A binder to this site on a ubiquitin-like domain-containing protein from Mucorineae faces a mixed chemical problem. A strand edge offers backbone hydrogen bonds, the neighboring helix helps form a nonpolar patch, and charges of both signs lie around them.

Target sequence: MISFEVKWGTKKFDIELTQEAFDTMTVSDLKSKCQQLTEVEPQFMKLIVKGAILKEDTQLIKDTKIGQGSKIMLMGGSKTHISVAKTPPKADAPIATRLQWTRNLRESVLRPDIKRYEKQVNEHLAQASPELKQTNQLINYGNYMHEKLMHILQQLDTMPEVNDKERIERKANVKDTEALLDVIEGIKAKLINITK

Starting nanobody (VHH): QVQLQESGGGLVQPGGSLRLSCAASGFTFSRSPMSWVRQAPGEGREWVSSIQPDGAVRFYAKSVKGRFTIARDNVKNTLYLLMDSLKSDDTAVYYCAKSKYGGGVRYDSWGQGTQVTVSS

The structures and binding effects here are model predictions, so experiments might show something different. Numbering is sequential along each chain rather than by an antibody scheme, and all mutations are in the binder.

In the starting design, our first lead, binder A56, R58 and Y60 pair backbone to backbone with target T18, E16 and D14. Binder W47 and F59 cover target F13 and L37, while CDR3 meets target Q36, L37 and E39.

## Mutant 1

Problem: How does P33W/V105L, enlarging side chains in CDR1 and CDR3, compare with the start?

Solution: It is computed to be unfavorable and is dropped. P33 has no stable contact to lose, whereas V105 bonds to the target Q36 backbone and rests against target L37 and E39. The mutant cannot be placed reliably, so contacts offer no explanation.

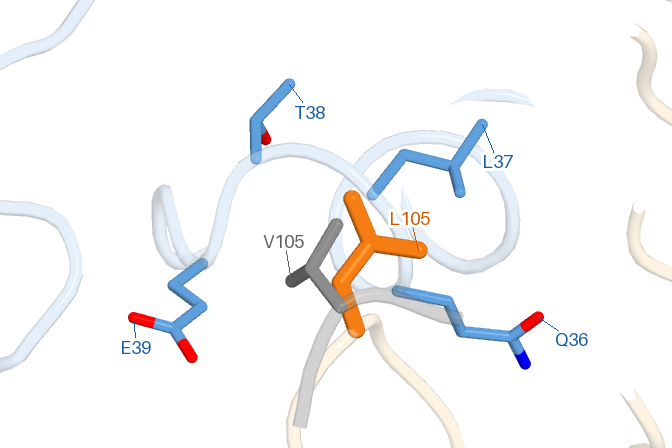
V105L overlaid on the earlier pose, with the old side chain gray, the new one orange, and target Q36, L37 and E39 blue. Only one of the repeated predictions is pictured each time, with dashes for its possible hydrogen bonds; the text goes by what most predictions agree on, which may be fewer bonds.

## Mutant 2

Problem: What does G104M/V105T do in CDR3?

Solution: It outperforms the start in silico and becomes the current lead. Both positions give up backbone bonds to target Q36, but M104 lies against target L37 and T105 hydrogen-bonds to target E39. Either pairing, nonpolar with nonpolar or hydroxyl with carboxylate, may offset the losses, which include binder K62's salt bridge to target D14.

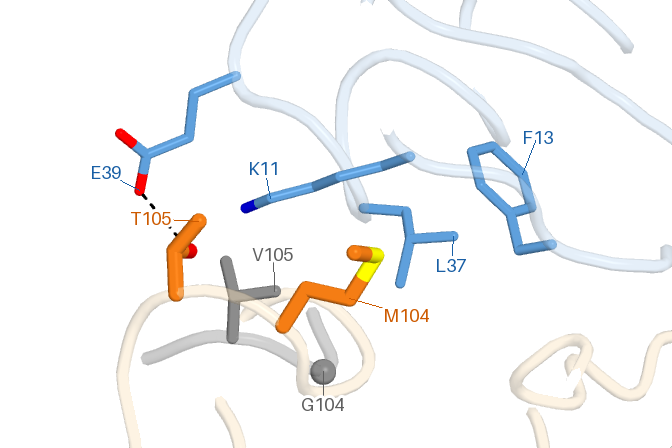
G104M/V105T near target F13, L37 and E39, with the old binder overlaid on the new pose.

## Mutant 3

Problem: What follows from Q52E/Y101P/M104G, spanning CDR2 and CDR3?

Solution: The calculation favors it, and all three mutations carry forward. Where Q52 only grazes the helix, E52 forms a salt bridge with target K33 and a hydrogen bond with target Q36. P101, like the tyrosine, has no lasting contact, and restoring G104 gives up packing on target L37. Binder T105 gains a backbone bond to target Q36, while R106 loses its bridge to target E39. The new charge pair is a plausible cause, though not isolated.

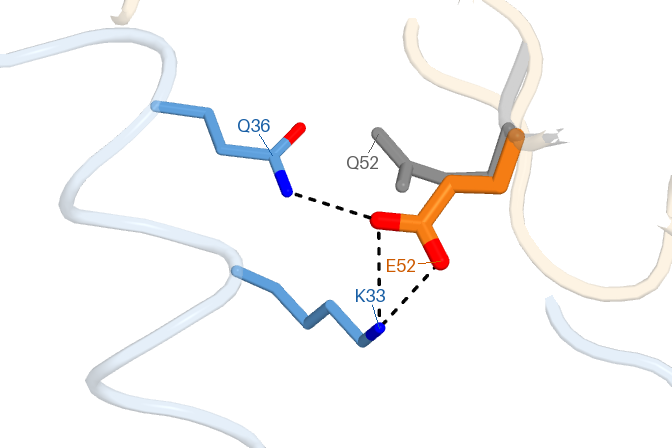
Q52E beside target K33 and Q36.

## Mutant 4

Problem: How does A56L/G104R, enlarging small CDR2 and CDR3 residues, fare?

Solution: It is strongly disfavored by the calculation. L56 keeps its backbone bond to target T18 and adds packing there, and R104 engages target Q36 and L37. However, binder T105 loses its hold on that same pair, so arginine may merely displace its neighbor. The current lead stays.

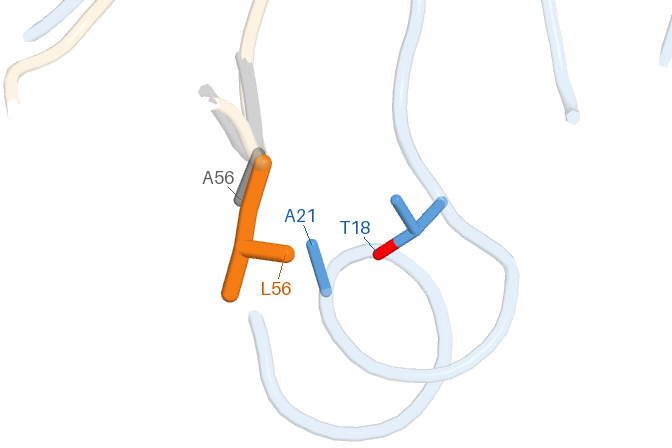
A56L beside target T18 and A21.

## Mutant 5

Problem: What happens with F59V/T105L, smaller in CDR2 and more nonpolar in CDR3?

Solution: It is predicted to be very harmful and is discarded. V59 still touches target I15 and L37 but, unlike the ring, misses target K33. L105 keeps threonine's contacts. Binder R58 and K62 also lose salt bridges to target E16 and E5, suggesting that the ring helps seat the wider interface.

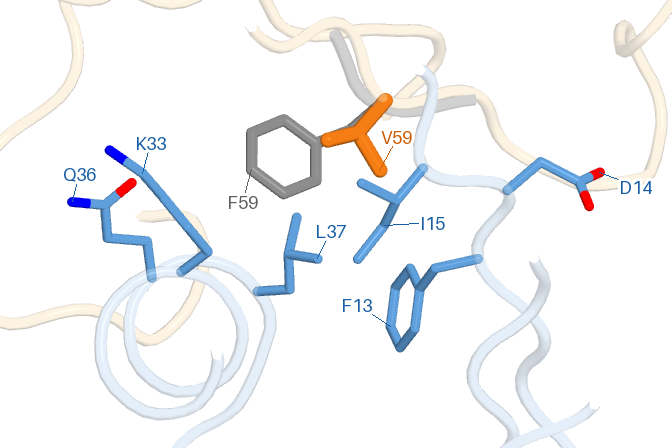
F59V among target I15, K33 and L37.

## Mutant 6

Problem: R58S/G104R removes an arginine from CDR2 and adds one to CDR3. What results?

Solution: It falls far short of the current lead in silico. S58 retains the backbone bond to target E16 but loses the salt bridge to it and the contact with target M1. R104 pairs with target E39 yet approaches the positive target K79. Lost attraction and new repulsion may both contribute.

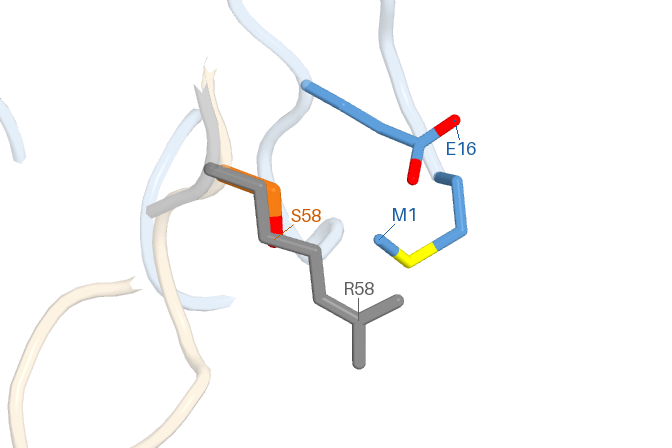
R58S beside target M1 and E16.

## Mutant 7

Problem: What about A56Y/G104N, with a ring in CDR2 and an amide in CDR3?

Solution: This pair is computed to be unfavorable and is not kept. Y56 adds packing against target T18, while N104 only brushes the helix end. As in mutant 4, binder T105 lets go of target Q36 and L37, which may outweigh the gain.

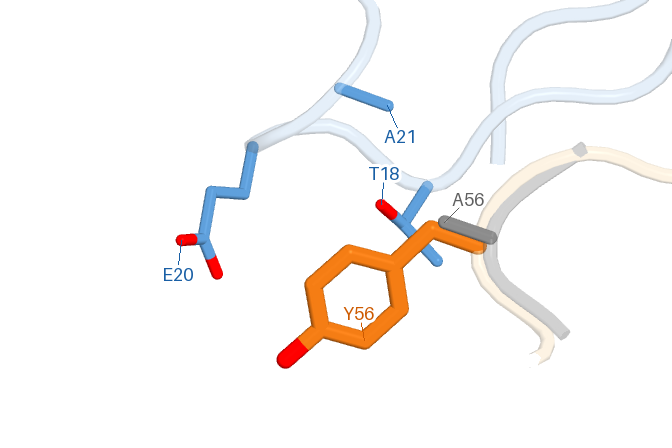
A56Y near target T18, E20 and A21.

## Mutant 8

Problem: How does CDR2 respond to E52L/F59H?

Solution: The calculation heavily disfavors it, leaving the current lead in place. Leucine cannot reproduce E52's salt bridge to target K33, and histidine is more polar than the phenylalanine covering target I15 and L37. This is chemical inference only, because no dependable pose emerges.

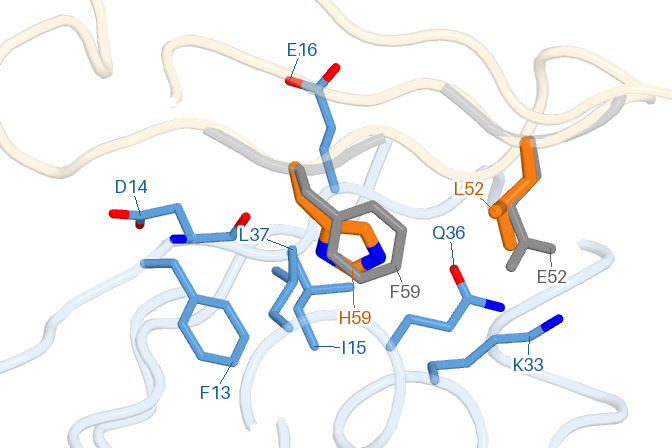
E52L/F59H overlaid on the earlier pose, near target I15, K33, Q36 and L37.

## Mutant 9

Problem: What does P33W/T105L, in CDR1 and CDR3, do to the current lead?

Solution: It is predicted to be very helpful and takes over as the current lead. Binder W33 reaches target L37, which proline does not, and L105 stays against L37 while giving up the backbone bond to target Q36. Binder G102 now bonds to Q36, and R106 recovers its bridge to target E39. Fuller burial of L37 may explain the gain. The same residues underperform in mutant 1, which lacks Q52E/Y101P, so their value appears to depend on that background.

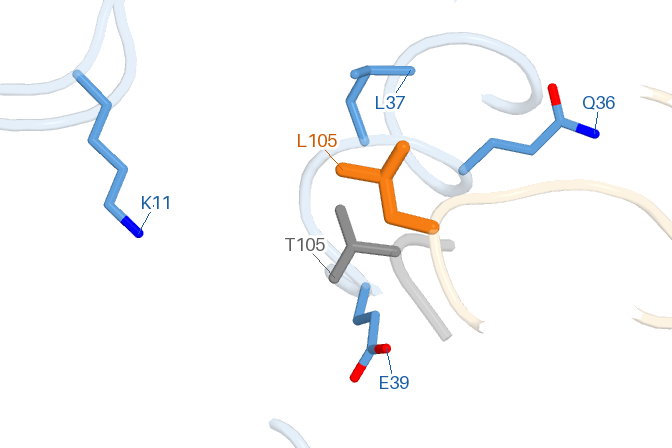
T105L near target K11, Q36, L37 and E39.

## Mutant 10

Problem: How does A56S/V57F fare along the CDR2 strand?

Solution: It underperforms in silico and is set aside. S56 preserves the backbone bond to target T18, and F57 extends beyond valine's partner, target L17, to target A21, M25 and K33. These added contacts do not explain the decline.

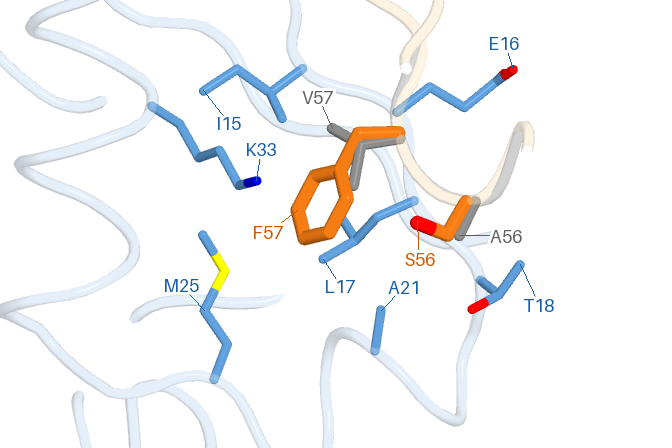
A56S/V57F near target L17, T18, A21, M25 and K33, with the old binder overlaid on the new pose.

## Mutant 11

Problem: What is the effect of G104R/L105I in CDR3?

Solution: It is computed to be highly unfavorable, so the current lead stands. R104 only skims target Q35 and Q36, while I105 keeps contact with target L37 and adds a backbone bond to Q36. The contacts reveal no clear cause, though the loop may miss glycine's flexibility.

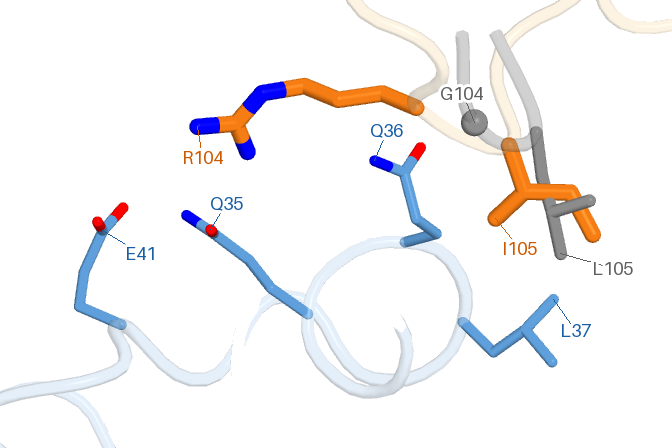
G104R/L105I beside target Q35, Q36 and L37.

## Mutant 12

Problem: Where does W33F/E52T/A56Y, across CDR1 and CDR2, leave the design?

Solution: It is predicted to be very harmful and is rejected. Binder F33 still covers target L37, but T52 loses the salt bridge to target K33, and Y56 the backbone bond to target T18. Binder G102 also releases target Q36. A new bridge from binder D54 to K33 apparently cannot compensate.

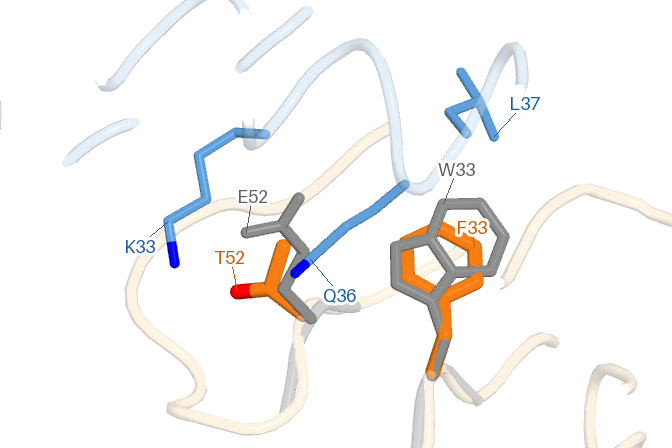
W33F/E52T near target K33, Q36 and L37, with the old binder overlaid on the new pose.

## Mutant 13

Problem: What comes of adding rings to CDR2 and CDR3 with A56Y/L105F?

Solution: The calculation strongly disfavors it against the current lead. Y56 loses the backbone bond to target T18. F105 touches target K11 as well as L37, but binder W33, G102 and R106 lose target L37, Q36 and E39, respectively. The extra bulk may push neighboring residues out of place.

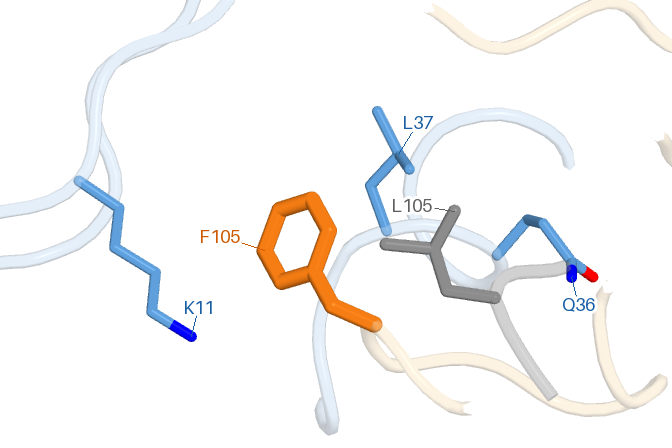
L105F beside target K11, Q36 and L37.

## Mutant 14

Problem: How does F59R/G102S/L105T, making CDR2 and CDR3 more polar, perform?

Solution: It greatly underperforms in silico and is dropped. No trustworthy pose is found, so any reason is tentative. Arginine puts charge where F59 meets target I15, K33 and L37, threonine offers L37 less nonpolar surface, and serine may disturb G102's bond to target Q36.

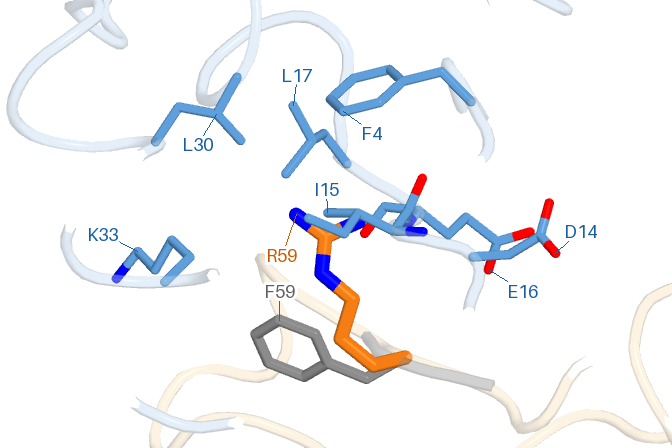
F59R overlaid on the earlier pose, near target I15, L17 and K33.

## Mutant 15

Problem: What does E52T/G55K, making CDR2 more positive, bring?

Solution: It is computed to be strongly unfavorable and is not adopted. T52 touches target K33 without pairing with its charge, and K55, like glycine, hardly reaches target T18. Binder W33 also slips off target L37. The missing salt bridge is a likely contributor, consistent with mutants 8 and 12.

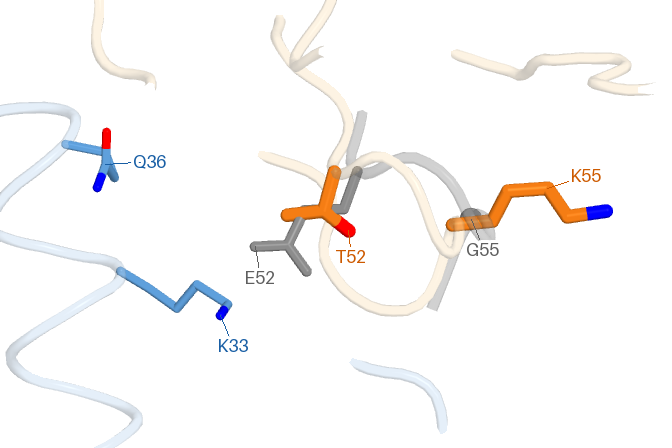
E52T/G55K with target K33 and Q36.

## What the target asks of a binder

The best design is mutant 9, which carries P33W/Q52E/Y101P/V105L and far outperforms the start in silico, with a confidently modelled interface.

Final sequence: QVQLQESGGGLVQPGGSLRLSCAASGFTFSRSWMSWVRQAPGEGREWVSSIEPDGAVRFYAKSVKGRFTIARDNVKNTLYLLMDSLKSDDTAVYYCAKSKPGGGLRYDSWGQGTQVTVSS

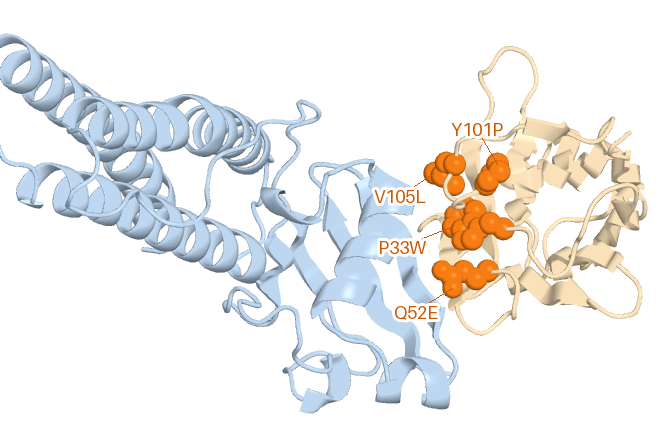
The final complex, with the target pale blue, the binder pale orange, and side chains that differ from the start as orange spheres.

The predictions favor backbone pairing from binder A56, R58 and Y60 to the target strand, beside a nonpolar cluster around target L37: aromatic residues at binder 33, 47 and 59, and leucine at 105. Around it they favor complementary charges, with binder E52 facing target K33, R58 and K65 facing target E16, K62 facing target E5, and R106 facing target E39.

They disfavor mutants that remove the charge at binder 52 or 58, replace F59 with something small or polar, enlarge 56 or 57, or put arginine at 104 or phenylalanine at 105. Because mutations always come in groups here, each positional preference remains an inference.